The patch of profilin covered by this antibody Fv was mostly helical. It joined a helix near the N terminus of the protein to another near the C terminus, with loops around the rim, and it mixed hydrophobic side chains with a scattering of charged ones.

Profilin sequence: MSHLQNLLLDALLGTKHVDSAALINIQEQTVCVASPGFNIMPTDVRTLVNGYAKNPLQARREGLYFKEKDYRCVRADESSLYAKNENGGVIIVKTHLYLIVATYNESMFPSVCVEATEKLGEYLRKKGN

Starting Fv: VH: QVQLVQSGAEVKKPGSSVKVSCKASGGSILFKPIHWVRQAPGQGLEYLGYIHPFIDYTNYNEKFKGRVTITADKSTSTAYMELSSLRSEDTAVYYCARTGPSYSDYSIYYWGQGTMVTVSS VL: DVVMTQSPLSLPVTLGQPASISCRSSQSLVQSNGSIALYWFQQRPGQSPRRLIYKNSNRDSGVPDRFSGSGSGTDFTLKISRVEAEDVGVYYCMQDLGEHITFGQGTKLEIK

In silico complex, binder last:
């Protein structure tokens, strides 16, 4: 747990282009680790796990409602969802065990946030996570 | 117990380049940003930039843009800083620095021993 | 760029007396998550810098509790409650808001 939290913070927030990040256990539907101040509610967890993880086409059609904000889908497939609005964006990457959730704000480069999150997903999948 | 060990002192002529190495022992740099800071004799600390090795992302202080290149070799846990078109005012001790071991240490914590670079004709 | 301004630049202090170092930033150091991106470093003669305080008020492990950091927004203070001989050196504040870290000019603490 502490290794996983340090990995999340180092790989994502350490880029300076990720505002908040978390790991959600898909099977348990719980937040395993999160960056300080990133409060993901049970309703948000259900939206991500039961919505996106099971039906990515829904996000393309309807966008994403997350932490009381609407996001328009930029892209979605079985492994990742990227959505944004005028204030920032959300990238969600699926591994075997987890959803990696990362956000950026208007002072950050979305491409760096998205790339780091996708690389972390690939890294975890290679480790069997 | 992480140690950052830098390459030895160098004497360079104006117009040449220098490449300083920074090897981490007691830990990998794969997920740890490596920062570079210099200090001219009798002067304060001046930031050069950083690299995030996981994604090879770099950002440089605008003052040094075009002259500084920061790289990392993840397999050897070694970061490098190269400064080109050297001038006498680039004479300084060059430090590498890394973030701490826990998520509560998001910024510079560990420092290398410093590498003196002297630029003289 | 965020300009960091320290005062005083030279600080002679009598052993056992308190010392106070001011640091002012040209813009707020409060991050989106509410934390403060302000750090204090000590550089003893002939040594690399050593971090004392992270995120404005948190002492690093092994830093004596006579050191404390405080402040808000743009105005920050490092205090030493009772100066000891080993406290001689130059103290730097540092901001780490975004892509560019900047340092204050340094405050040289000396025993008079």
């Amino acid at each position: 747990m502490s290794h996983l939290q340090n990995l999340l913070l180092d790989a994502l927030l350490g880029t300076k282009h990720v505002d908040s990040a978390a790991l959600i256990n898909i099977q348990e539907q719980t937040v395993c680790v999160a960056s300080p101040g990133f409060n993901i509610m049970p309703t948000d967890v259900r939206t991500l796990v039961n919505g996106y993880a099971k039906n990515p086409l829904q996000a393309r059609r309807e966008g994403l409602y997350f932490k009381e904000k609407d996001y328009r889908c930029v892209r979605a497939d079985e492994s990742s969802l990227y959505a944004k609005n005028e204030n920032g964006g959300v990238i969600i990457v699926k591994t075997h065990l987890y959803l990696i959730v990362a956000t950026y704000n208007e002072s950050m480069f979305p491409s760096v946030c998205v790339e780091a999150t996708e690389k972390l997903g690939e890294y975890l999948r290679k480790k069997g996570n | 117990q992480v140690q950052l060990v830098q390459s030895g002192a160098e004497v360079k002529k104006p117009g040449s380049s220098v490449k300083v190495s920074c090897k981490a022992s007691g830990g990998s740099i794969l997920f740890k940003p490596i920062h570079w800071v210099r200090q001219a004799p009798g002067q304060g600390l001046e930031y050069l930039g950083y690299i995030h090795p996981f994604i090879d992302y770099t950002n440089y202080n605008e003052k040094f843009k075009g002259r500084v290149t920061i790289t990392a070799d993840k397999s050897t846990s070694t970061a490098y800083m190269e400064l080109s078109s050297l001038r006498s005012e680039d004479t300084a001790v060059y430090y590498c620095a890394r973030t701490g071991p826990s998520y509560s240490d998001y910024s510079i914590y560990y420092w290398g021993q410093g590498t003196m670079v002297t630029v003289s004709s | 760029d965020v300009v960091m301004t320290q005062s005083p630049l030279s600080l002679p202090v009598t052993l056992g007396q308190p010392a106070s170092i001011s640091c002012r930033s040209s813009q707020s150091l409060v991050q989106s998550n509410g934390s403060i991106a302000l750090y204090w470093f000590q550089q003893r003669p002939g040594q690399s810098p050593r971090r004392l305080i992270y995120k404005n008020s948190n002492r690093d492990s092994g830093v004596p509790d006579r050191f404390s950091g405080s402040g808000s927004g743009t105005d920050f203070t490092l205090k030493i409650s009772r100066v000891e001989a080993e406290d001689v050196g130059v103290y730097y504040c540092m901001q780490d808001l975004g892509e560019h870290i900047t340092f204050g000019q340094g405050t040289k603490l000396e025993i008079k």

Every structure and binding outcome below came from computation, and none was measured in an experiment. Residues are numbered sequentially along each chain, without an antibody numbering scheme. Binder residues are marked heavy or light, and the others belong to profilin.

In the starting model, heavy F31, K32, Y50, H52, F54, I55 and Y57 lay across the helices, while heavy Y103 and Y106 reached profilin L9. The light chain met profilin K16, H17 and D19. A script chose the mutations, and each mutant was compared with the parent sequence, meaning the best design up to that point.

## Heavy S102Y and light Q31A

Binding-wise, the heavy S102Y/light Q31A mutant was predicted to be improved. Neither position, in CDR-H3 and CDR-L1 respectively, held a steady contact with profilin before or after the change. The visible gain lay elsewhere, with heavy I55 settling against profilin E115. The contacts did not really explain the improvement or show which mutation was responsible. Both were carried forward in the new parent sequence.

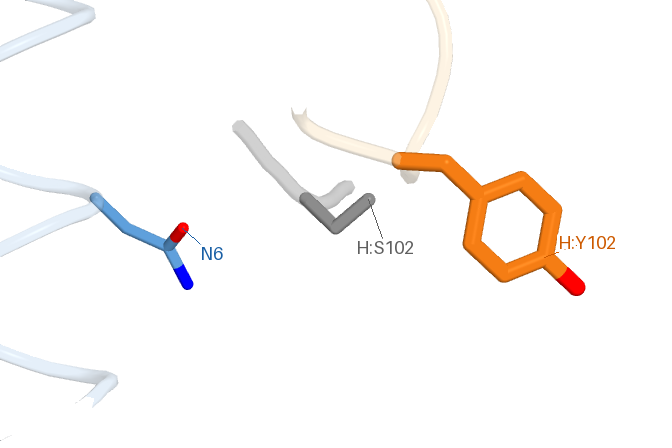
Heavy S102Y is shown with profilin N6, with the old side chain in gray, the new one in orange and the target in blue. Throughout, dashed lines are the polar contacts of just the one model drawn; the discussion ignores those that don't recur across predictions.

## Heavy K32Y

With heavy K32Y, computed binding came out weaker than for the parent sequence. The CDR-H1 lysine had rested against profilin D10 and formed a salt bridge with it. Tyrosine still touched D10 and also reached L7, but it had no positive charge to offer. Nearby contacts shifted too, and heavy F54 lost profilin A11. The added packing probably failed to make up for the charge pair, and lysine stayed.

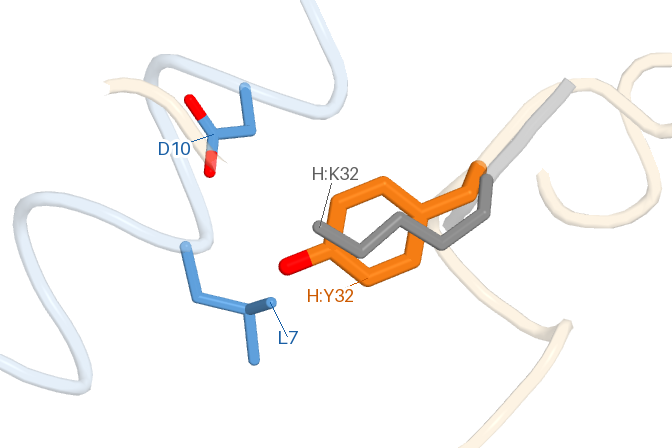
Heavy K32Y is shown beside profilin L7 and D10.

## Heavy H52Y and light H100T

In the presence of heavy H52Y/light H100T, modelled binding to profilin appeared diminished. Heavy H52, in CDR-H2, had hydrogen-bonded to the backbone of profilin D10 and sat against A11, G14 and T15. Tyrosine bonded to the backbone of both D10 and A11, but its packing shrank to T15, and heavy Y50 lost its bond to the T15 backbone. Light position 100, in CDR-L3, made no lasting contact in either form. A poorer fit against the helix was plausible, although the paired mutations left the cause open. Neither was kept.

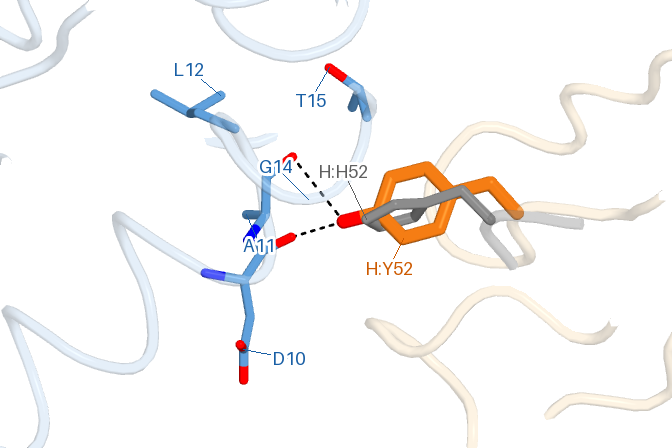
Heavy H52Y is shown with profilin D10, A11, L12, G14 and T15.

## Heavy F54T/I55D

The heavy F54T/I55D mutant had far lower predicted affinity than the parent sequence. In CDR-H2, heavy F54 had spanned the helices by touching profilin A11, K119, L120 and Y123, while heavy I55 lay against E115, A116 and K119. The mutant could not be placed reliably on the target, so its contacts were unknown. Replacing both hydrophobic side chains with small polar ones likely removed an anchor, and the pair was discarded.

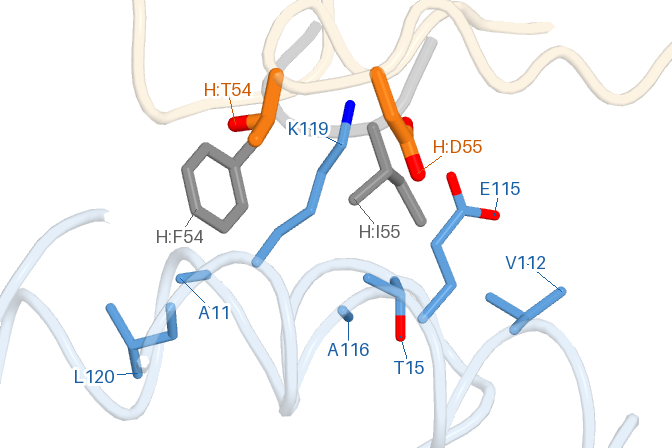
Heavy F54T/I55D is laid onto the earlier design's pose, beside profilin A11, T15, V112, E115, A116, K119 and L120.

## Heavy Y57H

Predicted binding was impaired in the heavy Y57H mutant. This CDR-H2 tyrosine had leaned on profilin H17 and V112, with a hydrogen bond to H17. Histidine retained only V112, and some neighboring packing disappeared, including that of heavy I55 on profilin E115. The shorter side chain seemed unable to reach H17, and the parent sequence kept its tyrosine.

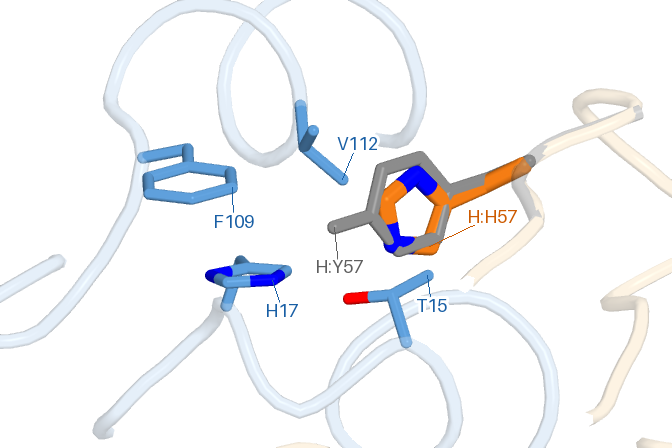
Heavy Y57H is shown with profilin T15, H17, F109 and V112.

## Heavy Y103R

With heavy Y103R, binding was computed to be weaker than for the parent sequence. The CDR-H3 tyrosine had covered profilin L9 and P36, whereas arginine merely grazed N6. Heavy Y50 also lost its hydrogen bond to the profilin T15 backbone. Leucine and proline offer a nonpolar surface, which presumably suited an aromatic ring better than a flexible, charged side chain. The mutation was dropped.

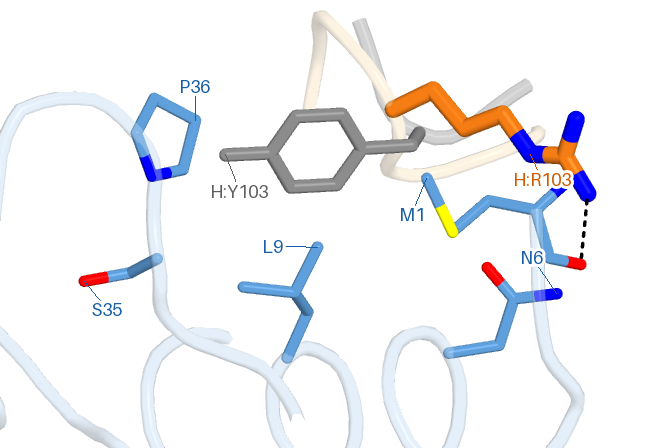
Heavy Y103R is shown with profilin M1, N6, L9, S35 and P36.

## Heavy I55F

In the presence of heavy I55F, predicted binding appeared greatly diminished. Isoleucine had rested along profilin E115, A116 and K119. Phenylalanine gave up E115 and stretched across to A11, L12 and T15, which looked like a gain in isolation. However, heavy F54 lost A11, heavy K32 stopped packing against D10, and heavy H52 lost its bond to the D10 backbone. The bulkier ring may have won its place by displacing its neighbors. Isoleucine was retained.

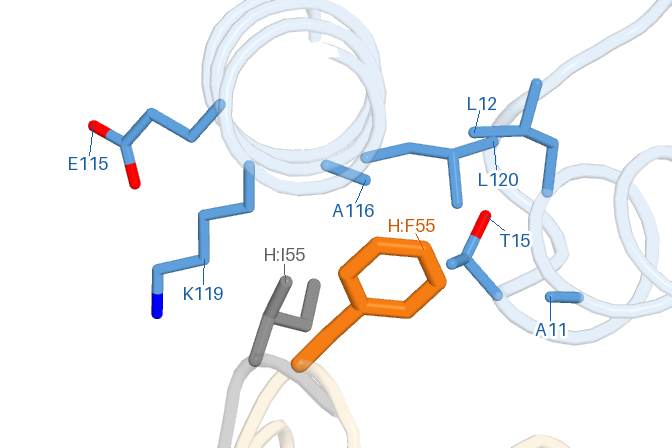
Heavy I55F is shown among profilin A11, L12, T15, E115, A116, K119 and L120.

## Heavy F31Y

For heavy F31Y, modelled affinity was much lower than that of the parent sequence. The CDR-H1 phenylalanine had nestled against profilin L7, A11 and Y123. Tyrosine kept L7 and made a hydrogen bond to Y123, but no longer packed against A11 or Y123. A hydroxyl needs room and is costly to remove from water, so it probably disturbed a snug nonpolar fit by more than the new bond could repay. This mutant was set aside.

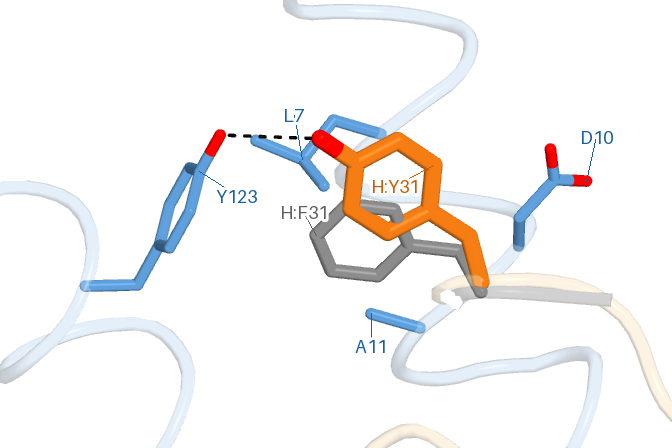
Heavy F31Y is shown with profilin L7, D10, A11 and Y123.

## Heavy F54Q

Binding-wise, the heavy F54Q mutant was predicted to be impaired. Glutamine held on to profilin K119 but lost the ring's contacts with A11, L120 and Y123. Heavy L30 moved against Y123 and heavy F31 against L120, perhaps cushioning the loss. The result suggested that a polar amide was a poor substitute for a broad hydrophobic face between the helices, and phenylalanine remained.

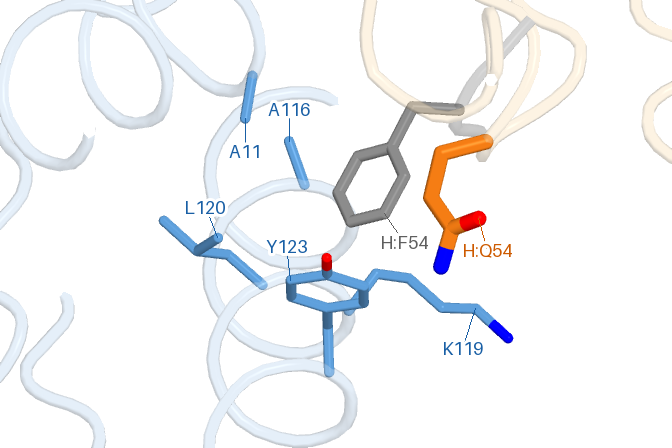
Heavy F54Q is shown with profilin A11, A116, K119, L120 and Y123.

## Heavy D105G

With heavy D105G, computed binding came out stronger than for the parent sequence. The aspartate had made no steady contact, and glycine only brushed profilin K16. The larger changes came elsewhere in CDR-H3, where heavy Y102 reached profilin P36 and heavy Y106 formed hydrogen bonds to the backbone of L9 and D10. Meanwhile, heavy Y50 and H52 lost their bonds to the profilin backbone.

Glycine allows backbone shapes that other residues resist, so it may have let the loop settle more closely. Removing a negative charge could also have helped. The mutant became the parent sequence.

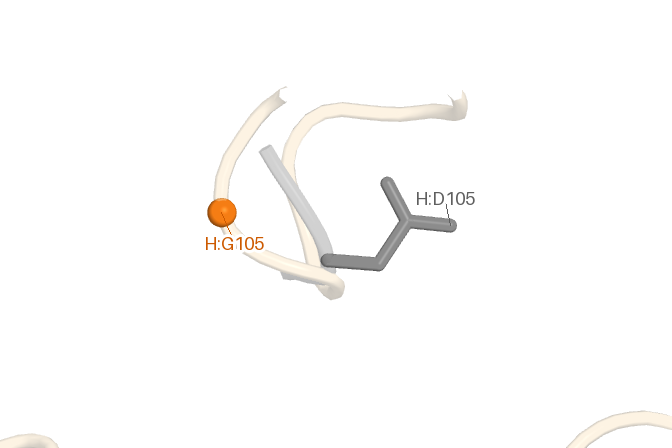
Heavy D105G is shown with the old binder laid onto the new pose, and no profilin residue is close enough to be drawn.

## Heavy I34V/H52L/Y57H

In the presence of heavy I34V/H52L/Y57H, modelled binding appeared essentially unaffected. Heavy position 34, in CDR-H1, had no stable contact either way. Leucine at heavy 52 kept the contact with profilin T15, and histidine at heavy 57 kept V112. Heavy I55 gained packing against V112 and E115, while heavy K32 lost its salt bridge to D10.

Heavy Y57H had been unfavorable on its own, but by now the tyrosine no longer engaged profilin H17 and may have had less to lose. Compensation by the other mutations was also possible. The parent sequence stayed as it was.

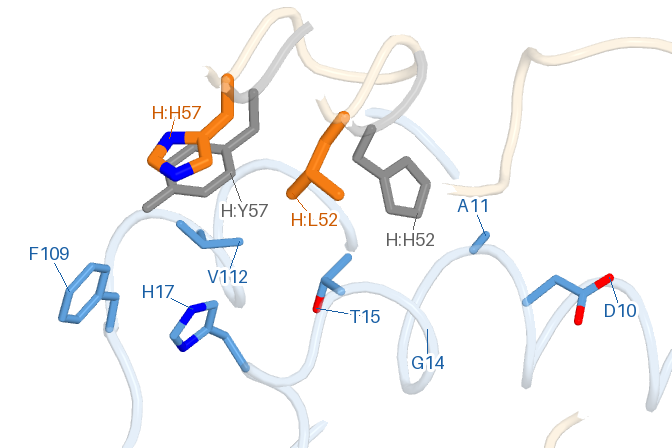
Heavy H52L and Y57H are shown with profilin D10, A11, G14, T15, H17, F109 and V112.

## Heavy Y50L/H52F and light E99T

The mutant combining heavy Y50L/H52F with light E99T had higher predicted affinity than the parent sequence. Heavy Y50 had only skimmed profilin T15, and leucine made no consistent contact. Phenylalanine at heavy 52 covered A11 as well as the T15 that histidine had touched. In CDR-L3, light T99 kept profilin F109 but gave up the glutamate's packing and hydrogen bond with H17. Heavy I55 also regained E115.

Better nonpolar coverage of the N-terminal helix was a reasonable explanation, though no single mutation could be credited. All three passed into the parent sequence.

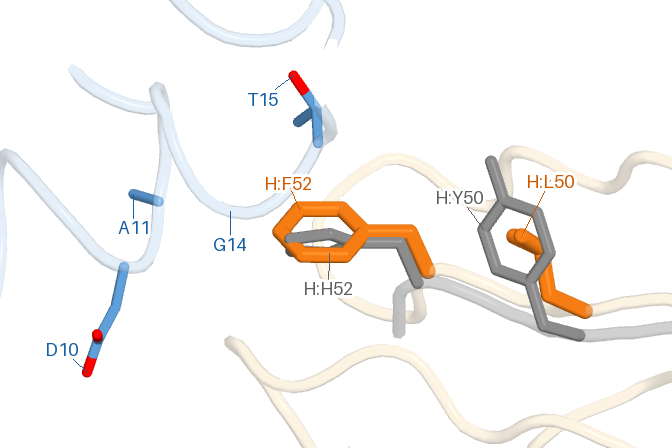
Heavy H52F and Y50L are shown with profilin D10, A11, G14 and T15.

## Heavy Y102G and light S32R

Computed binding was impaired in the heavy Y102G/light S32R mutant. Glycine removed the ring that had lain on profilin L9 and P36, and heavy Y106 lost both its packing and its hydrogen bonds with D10. In CDR-L1, arginine traded the serine's hydrogen bond to profilin N105 for packing there and a salt bridge with E106. The losses in CDR-H3 may have outweighed the new charge pair, but the mutations were not tested separately. Neither went forward.

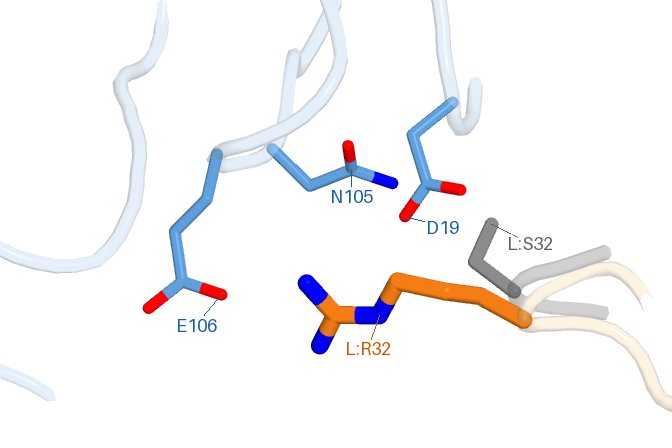
Light S32R is shown with profilin D19, N105 and E106.

## Heavy F54I

With heavy F54I, predicted binding came out far weaker than for the parent sequence. Like glutamine before it, isoleucine touched only profilin K119 and lost A11, L120 and Y123. Hydrophobicity alone therefore seemed insufficient here, and the reach and flat shape of the ring probably mattered as well. Phenylalanine was kept.

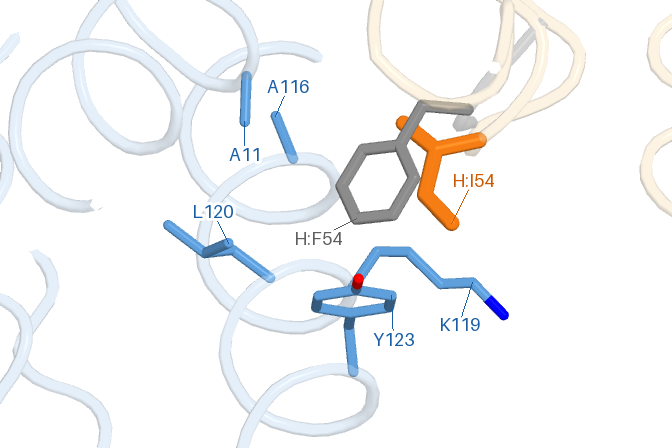
Heavy F54I is shown with profilin A11, A116, K119, L120 and Y123.

## Heavy F52L/Y102S

In the presence of heavy F52L/Y102S, modelled binding appeared diminished. Leucine kept profilin T15 but lost A11, and serine kept L9 but lost P36. Heavy Y106 also lost its hydrogen bonds to L9 and D10. As in the previous mutant, removing the ring at heavy 102 coincided with lost heavy Y106 contacts, hinting that one tyrosine supported the other, although both mutants carried a second change. The pair was not adopted.

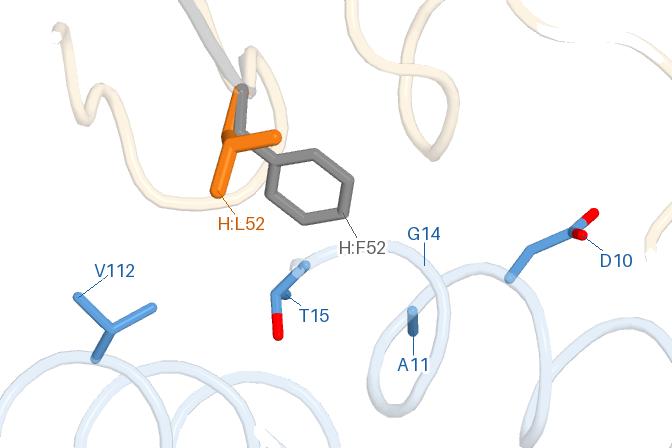
Heavy F52L is shown with profilin D10, A11, G14, T15 and V112.

## The resulting design

The best design overall carried heavy Y50L/H52F/S102Y/D105G and light Q31A/E99T. It was predicted to bind far better than the starting Fv, and its interface was modelled with confidence.

Final Fv: VH: QVQLVQSGAEVKKPGSSVKVSCKASGGSILFKPIHWVRQAPGQGLEYLGLIFPFIDYTNYNEKFKGRVTITADKSTSTAYMELSSLRSEDTAVYYCARTGPYYSGYSIYYWGQGTMVTVSS VL: DVVMTQSPLSLPVTLGQPASISCRSSQSLVASNGSIALYWFQQRPGQSPRRLIYKNSNRDSGVPDRFSGSGSGTDFTLKISRVEAEDVGVYYCMQDLGTHITFGQGTKLEIK

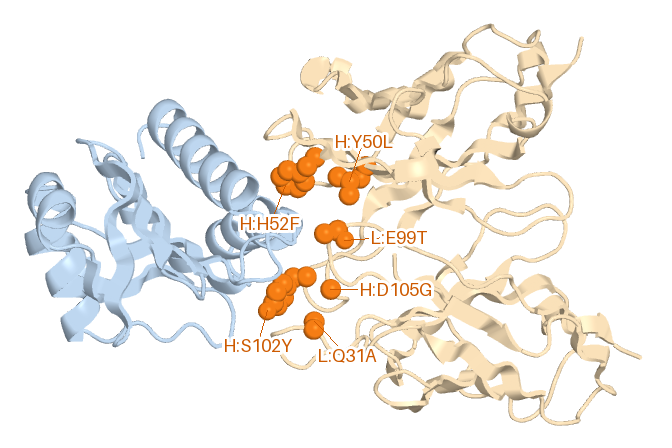
The whole final complex is shown with profilin in pale blue, the binder in pale orange and the side chains that differ from the start as orange spheres.

## What profilin wanted from a binder

The predictions favored a closely fitted hydrophobic center across the helices. That meant phenylalanine at heavy 31 against profilin L7, A11 and Y123, phenylalanine at heavy 54 against A11, K119, L120 and Y123, and isoleucine at heavy 55 along E115, A116 and K119. Phenylalanine at heavy 52 extended this surface over A11 and T15, though its support came only from combined mutations.

Around that center, the favored design paired heavy K32 with profilin D10 and light D96 with K16, and rested heavy Y57 on V112. In CDR-H3, it placed heavy Y102 over L9 and P36 and had glycine at heavy 105, next to a heavy Y106 that hydrogen-bonded to L9 and D10.

The predictions argued against losing the ring at heavy 54, adding a hydroxyl at heavy 31, putting a bulky ring at heavy 55, replacing the lysine at heavy 32 with tyrosine, or swapping the tyrosine at heavy 103 for arginine. On this surface, a new hydrogen bond or salt bridge was no assurance of better predicted binding when it came at the expense of well-fitted aromatic packing.